Engineer: The target is a spore coat protein U/FanG domain-containing protein from Tatumella: MFKKSLLLISLSSSLMFTAASHADDTTYTAQATANMNVYLTVLKACSISAGDMNFGSQYSNAGNLSAQATASVVCTKNTPYELSSDSSHDYEMSDSSGNKIAYSLYSDEAASSALTSGTTNTGTGEEQDIKIYGQVSADALKVAPAGDYTDTVLLKIDY

The starting design is an 82-residue minibinder: SNEGFSEENREAIERFRRQLRRAIHNGPGITDEALRAVARRFARDYFRDHPDLSEEERARIVARLQEIAEELIAAKRAALAQ

Structure prediction before any mutation:
Amino acid sequence: MFKKSLLLISLSSSLMFTAASHADDTTYTAQATANMNVYLTVLKACSISAGDMNFGSQYSNAGNLSAQATASVVCTKNTPYELSSDSSHDYEMSDSSGNKIAYSLYSDEAASSALTSGTTNTGTGEEQDIKIYGQVSADALKVAPAGDYTDTVLLKIDY
Amino acid sequence: SNEGFSEENREAIERFRRQLRRAIHNGPGITDEALRAVARRFARDYFRDHPDLSEEERARIVARLQEIAEELIAAKRAALAQ
């Protein structure tokens, strides 16, 4: 008579499995703790790129010329920095024949602060667009032979 | 005067004078403080590029650049007073 024994095992198994639903209700009655120190060092960094400055196509009698360009600066947030142009540079555009036209760079449209002296700002962690202002005097332009005049100037970030 | 400077240092000093004169001519609103800052910046950059200059030579160059800056500042002030 093997059917009666099978029913008793089945009933006992059913009762045992209803107690097992308590295993999903995990309650912890004791706690042990430890400290883990976590470290990060964020280093200061700056980068710069610049668009071109173009005084355009001009007749030599056009008078004083103004132009502007944009420097794009990214410095770590709250990092003081100084933008400048190279003090050891001649600031002369040249044509293929070696003719030269002098120019000057400023940090403001009113030309009250030379870019070679530097201008200060503070990094935001994001791109900052800084306007650079160029000037060519009527006197320098008036005596320039016809031609295509170029120069390359180094912009600097000190932080 | 530029007497007693090497040829290279004299050329640099004259380049500085040209830069400063052009900055005043092209930017009549430039401040006296900005002109003095140009002198300090020029000296800093020049000494970085010429590390073999003695402390005595550096001091003489700084003094000469400051003298030129004050001469051009005085001339600028005189012109504005006209």
């Amino acid at each position: 008579m093997f059917k009666k024994s099978l029913l008793l095992i089945s009933l006992s198994s059913s009762l045992m499995f209803t107690a097992a639903s308590h295993a999903d209700d995990t309650t912890y009655t004791a706690q042990a703790t430890a400290n883990m120190n976590v470290y990060l060092t964020v280093l200061k960094a700056c980068s710069i790129s610049a668009g071109d400055m173009n005084f355009g196509s001009q007749y030599s009698n056009a008078g004083n010329l103004s132009a502007q360009a944009t420097a794009s600066v990214v410095c770590t947030k709250n990092t003081p920095y100084e933008l400048s142009s190279d003090s050891s540079h001649d600031y002369e555009m040249s044509d293929s024949s070696g003719n030269k036209i002098a120019y000057s760079l400023y940090s403001d449209e009113a030309a009250s602060s030379a870019l070679t002296s530097g201008t200060t700002n503070t990094g935001t962690g994001e791109e900052q667009d800084i306007k650079i202002y160029g000037q060519v005097s009527a006197d320098a332009l008036k005596v320039a032979p016809a031609g295509d005049y170029t120069d390359t100037v180094l912009l600097k970030i000190d932080y | 005067s530029n007497e007693g400077f090497s040829e290279e240092n004299r050329e640099a000093i004259e380049r500085f004078r040209r830069q400063l004169r052009r900055a005043i001519h092209n930017g009549p609103g430039i401040t006296d403080e900005a002109l003095r800052a140009v002198a300090r910046r020029f000296a800093r950059d020049y000494f970085r590029d010429h590390p073999d200059l003695s402390e005595e030579e550096r001091a003489r160059i700084v003094a000469r650049l400051q003298e030129i800056a004050e001469e051009l500042i005085a001339a600028k002030r005189a012109a504005l007073a006209q």

How does it sit?

Analyst: Every structure and outcome here is a computed prediction, not a measurement. The binder presents its first two helices and the loop between them. Helix 1 runs along the target's S87 to E92 and reaches S104, Y106 and D139. The loop meets target Y106 and S112, while helix 2 faces a polar patch that includes E82, S87, S117, K156 and D158.

Engineer: The first candidate is G27Y, in the binder's loop, where the glycine backbone hydrogen-bonds to target Y106. Is binding up, down or flat?

Analyst: Predicted to be far down, with no reliable bound arrangement. Glycine permits close approach and unusual backbone angles, and tyrosine may allow neither. The starting design remains the parent sequence.

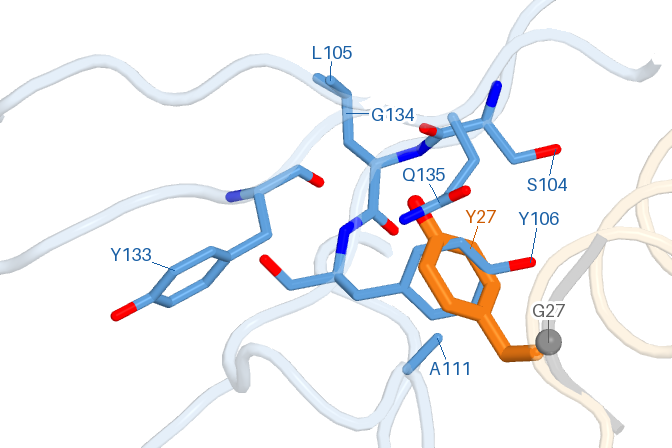
G27Y overlaid on the parent's pose near target S104, Y106 and Q135, with the old side chain gray, the new one orange and target residues blue. These views use one predicted model apiece and draw its polar contacts as dashes; a bond that most other predictions lack is treated as absent in the text.

Engineer: In the same loop, I30 rests against target S112. How would you characterise the impact of I30H on the bound state?

Analyst: It is strongly destabilised in the prediction, and the binder's placement becomes uncertain. A flat, polar ring is probably a poor substitute for isoleucine's branched, nonpolar surface.

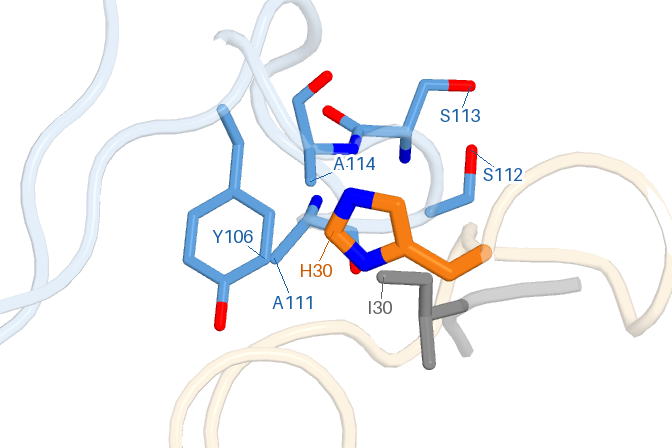
I30H overlaid on the parent's pose near target Y106, S112 and A114.

Engineer: On helix 1, Q19 hydrogen-bonds to the backbone of target S87 and H89. After Q19H, does the binder attach better?

Analyst: Yes, it is predicted to attach far better. H19 lies against target Y91 and T116 and hydrogen-bonds to T116, although binder N26 stops touching target Q135. The ring seems to suit this spot because it offers both a packing face and a polar nitrogen. This candidate becomes the parent sequence.

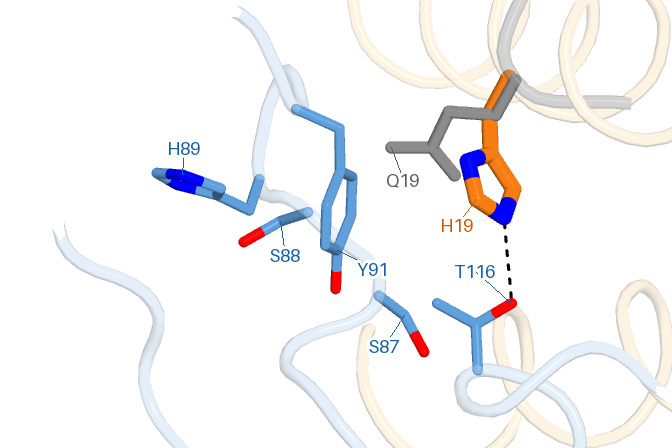
Q19H with target S87, H89, Y91 and T116.

Engineer: I73, on helix 3, has no lasting contact with the target. Imagine a binder differing from the parent sequence only by I73L. How would its affinity compare?

Analyst: Its predicted affinity is much lower. L73 makes no lasting contact either, so the interface offers no explanation. Moving the side chain's branch point might disturb the packing of the binder's own helices.

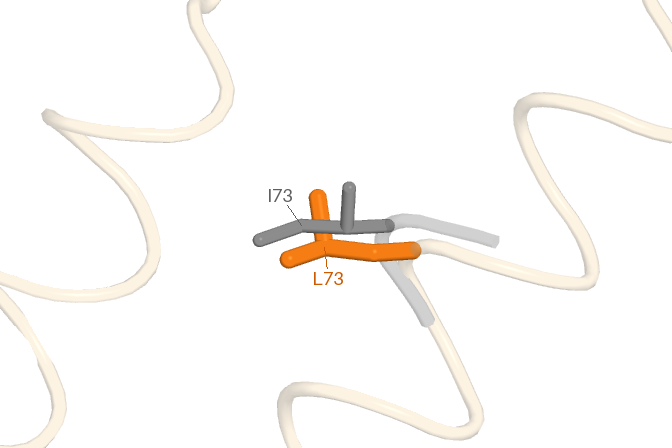
I73L, with no target residue close enough to draw.

Engineer: Back to binder G27 and its backbone bond to target Y106. Does G27L strengthen the hold?

Analyst: No, modelled binding gets much weaker, and no convincing pose emerges. Aromatic and aliphatic replacements both fare badly, suggesting that bulk or the loss of glycine's flexibility is the trouble.

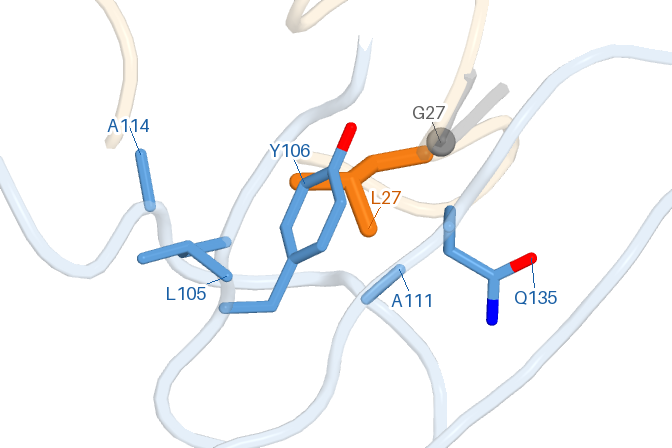
G27L overlaid on the parent's pose near target L105, Y106 and Q135.

Engineer: On helix 2, F42 leans on target S87. Does binding survive F42D intact?

Analyst: No, it is predicted to weaken sharply, leaving the pose in doubt. Aspartate replaces a broad nonpolar face with a small charged group, which is probably costly to bury.

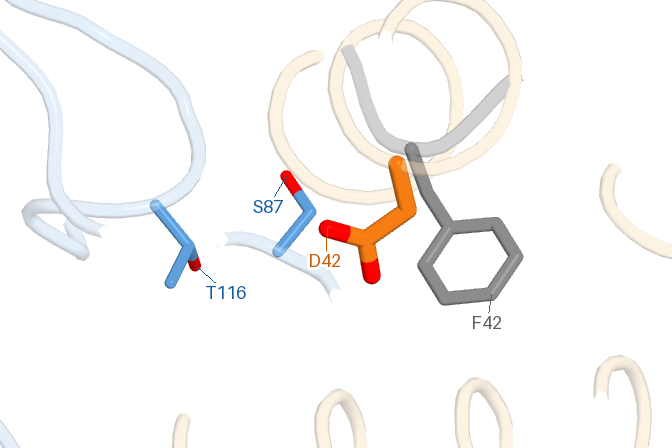
F42D overlaid on the parent's pose near target S87 and T116.

Engineer: The loop's T31 makes a backbone-to-backbone hydrogen bond with target S112. Up, down or flat after T31S?

Analyst: Far down, by the prediction. S31 keeps that bond, so the contacts don't account for the drop. Threonine's extra methyl may help hold the loop in shape.

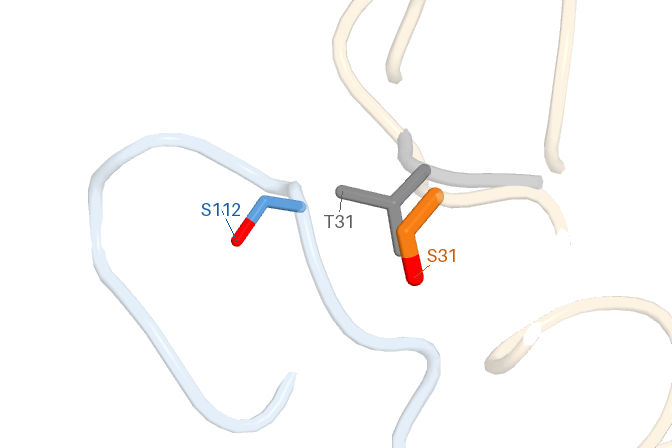
T31S with target S112.

Engineer: R41, on helix 2, forms salt bridges with target E82 and D158, hydrogen-bonds to S84, and touches S84 and S117. What does R41K do to the bound state?

Analyst: The modelled bound state is stabilised. K41 keeps the S84 hydrogen bond and lies against E82 and S117. Its salt bridges go, as does the one between binder D45 and target K156, so the gain is hard to read from the contacts. The slimmer lysine may fit more easily while keeping a positive charge near the acids. R41K joins Q19H in the parent sequence.

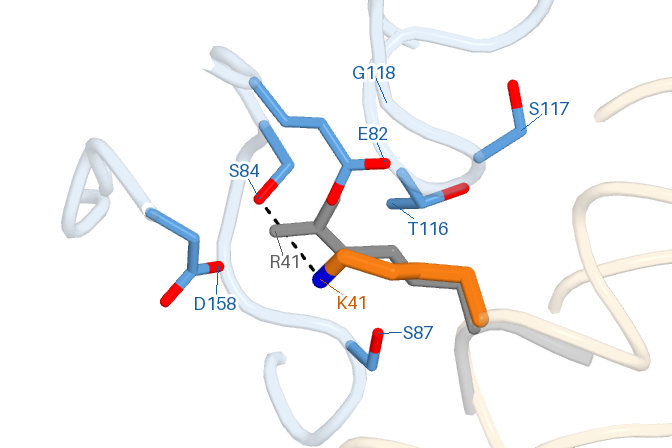
R41K with target E82, S84, S117 and D158.

Engineer: I73L comes up again on this new parent sequence, where I73 still has no steady target contact. Does the binder attach better?

Analyst: No, it is predicted to attach far less well, with L73 again making no lasting contact. The same result in both backgrounds is consistent with a role for isoleucine inside the binder.

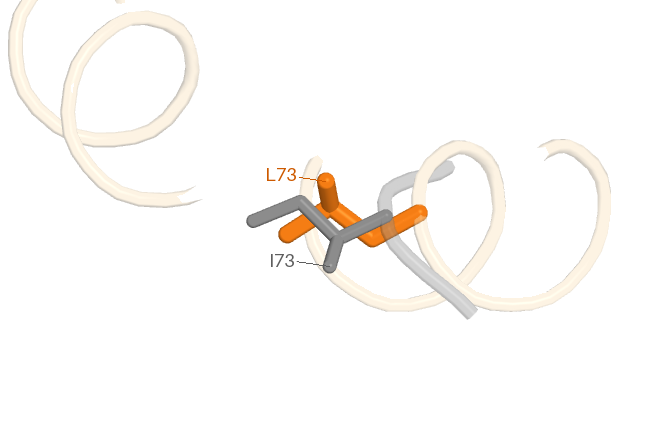
I73L, with no target residue within drawing range.

Engineer: On helix 1, R15 sits against target S88. Imagine changing only that, with R15Q. How would affinity compare?

Analyst: Computed affinity is much lower, with no dependable pose. Glutamine is shorter and neutral, so it may lose both the reach to S88 and a general attraction to this acidic surface.

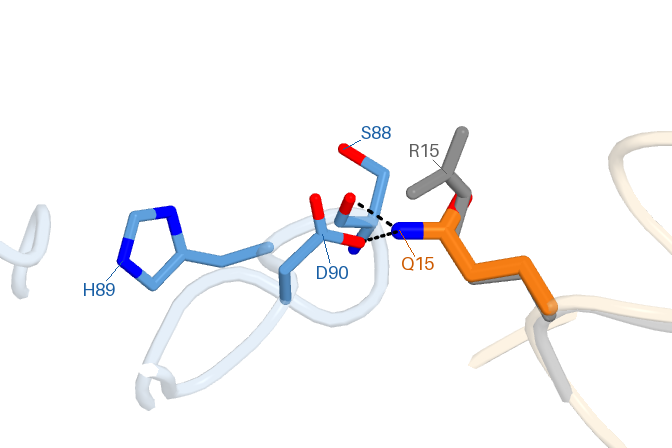
R15Q with target S88, H89 and D90.

Engineer: A34, early in helix 2, touches target S113. Does A34L strengthen the hold?

Analyst: No, predicted binding gets much weaker, and the binder finds no well-defined placement. The helix probably passes too close to the target here to leave room for leucine.

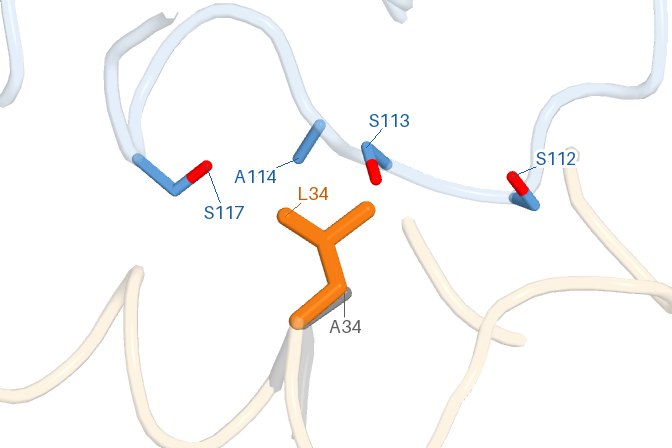
A34L overlaid on the parent's pose near target S113, A114 and S117.

Engineer: Take the same alanine, still against target S113. Does binding survive A34S intact?

Analyst: Yes, and it is predicted to improve. S34 hydrogen-bonds to the backbone of target A114. Nearby, binder I30 gives up a backbone bond to target A111 but now touches A114, binder T31 adds a bond to the S112 backbone, and binder A37 meets target S117. Serine seems small enough to fit where leucine cannot, while supplying a hydroxyl for the exposed backbone. A34S enters the parent sequence.

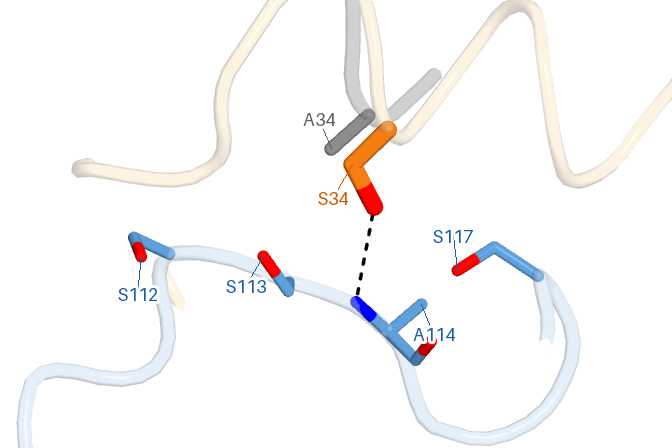
A34S with target S112, S113, A114 and S117.

Engineer: R22, on helix 1, hydrogen-bonds to the backbone of target D90, lies against E92 and A102, and forms a salt bridge with E92. Up, down or flat after R22K?

Analyst: Down, in the prediction. K22 keeps the D90 bond, the salt bridge and the A102 contact, and its backbone bonds to target S104. Binder H25 also gains a bond to target S137. However, packing against E92 is lost, as is that of binder A37 on target S117 and binder D45 on target S87. Arginine's broad, flat tip may seat the binder better than charge alone can.

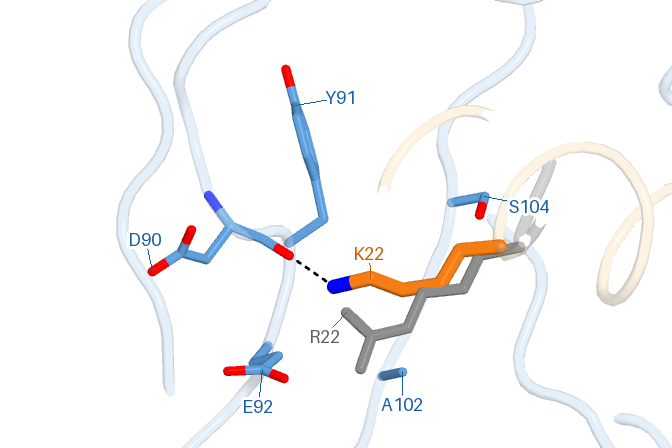
R22K with target D90, E92, A102 and S104.

Engineer: V38, on helix 2, rests on target T116 and S117. How does V38I affect the bound state?

Analyst: Its predicted stability is about the same. I38 touches A114 and S117, and binder S34 gains hydrogen bonds to S117. Meanwhile binder I30 leaves A114 and binder K41 leaves S117. The extra carbon appears to redistribute contacts without net benefit, and the parent sequence keeps valine.

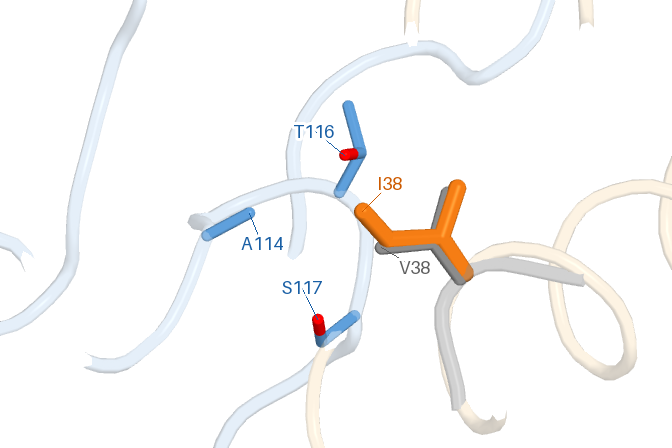
V38I with target A114, T116 and S117.

Engineer: R18, on helix 1, only grazes target D90. After R18K, does the binder attach better?

Analyst: No, it is expected to attach about as before. K18 forms a salt bridge with target E92, but binder R15 and T31 lose hydrogen bonds to the backbone of target S88 and S112 respectively, and binder A37 leaves target S117. These changes may simply cancel, and the mutation is not carried forward.

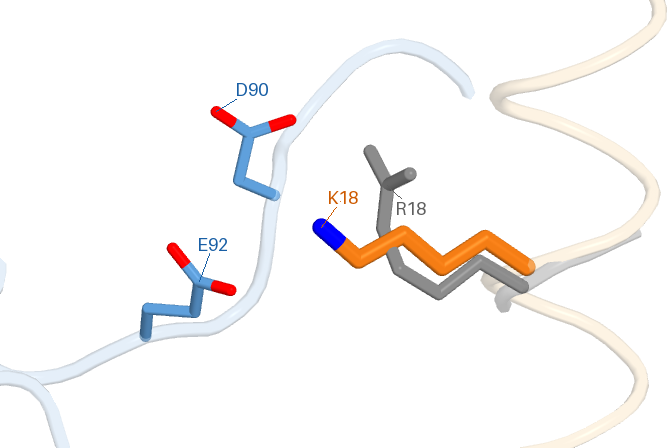
R18K with target D90 and E92.

Engineer: Which design comes out best overall?

Analyst: The one carrying Q19H, A34S and R41K: SNEGFSEENREAIERFRRHLRRAIHNGPGITDESLRAVARKFARDYFRDHPDLSEEERARIVARLQEIAEELIAAKRAALAQ

It is predicted to bind far better than the starting design, with a confidently modelled interface. In this model the salt bridge from binder D45 to target K156 is present again, and binder R48 pairs with target D158.

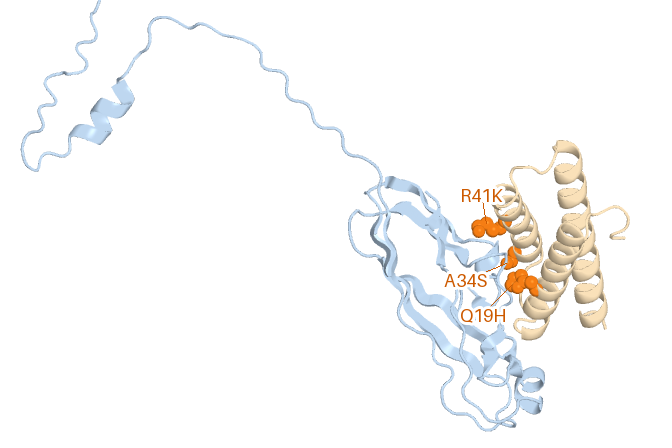
The whole final complex, with the target pale blue, the binder pale orange and the side chains that differ from the start as orange spheres.

Engineer: So what does this target want from a binder?

Analyst: The predictions favor a close fit to a polar surface rich in serines and acids. On helix 1, they favor histidine at 19 against target Y91 and T116, with arginines at 15 and 22 facing S88 and E92. Position 18 accepts arginine or lysine. In the loop, they favor glycine at 27 beside target Y106, and isoleucine at 30 and threonine at 31 beside S112.

Helix 2 does best with a small hydroxyl at 34 for the target's A114 backbone, valine or isoleucine at 38, lysine at 41 near E82 and S84, and phenylalanine at 42 over S87.

The changes to avoid are bulk at 27 or 34, histidine at 30, an acid at 42 and glutamine at 15. Conservative swaps also need care: T31S, R22K and I73L all lower predicted binding, even though position 73 lies outside the interface.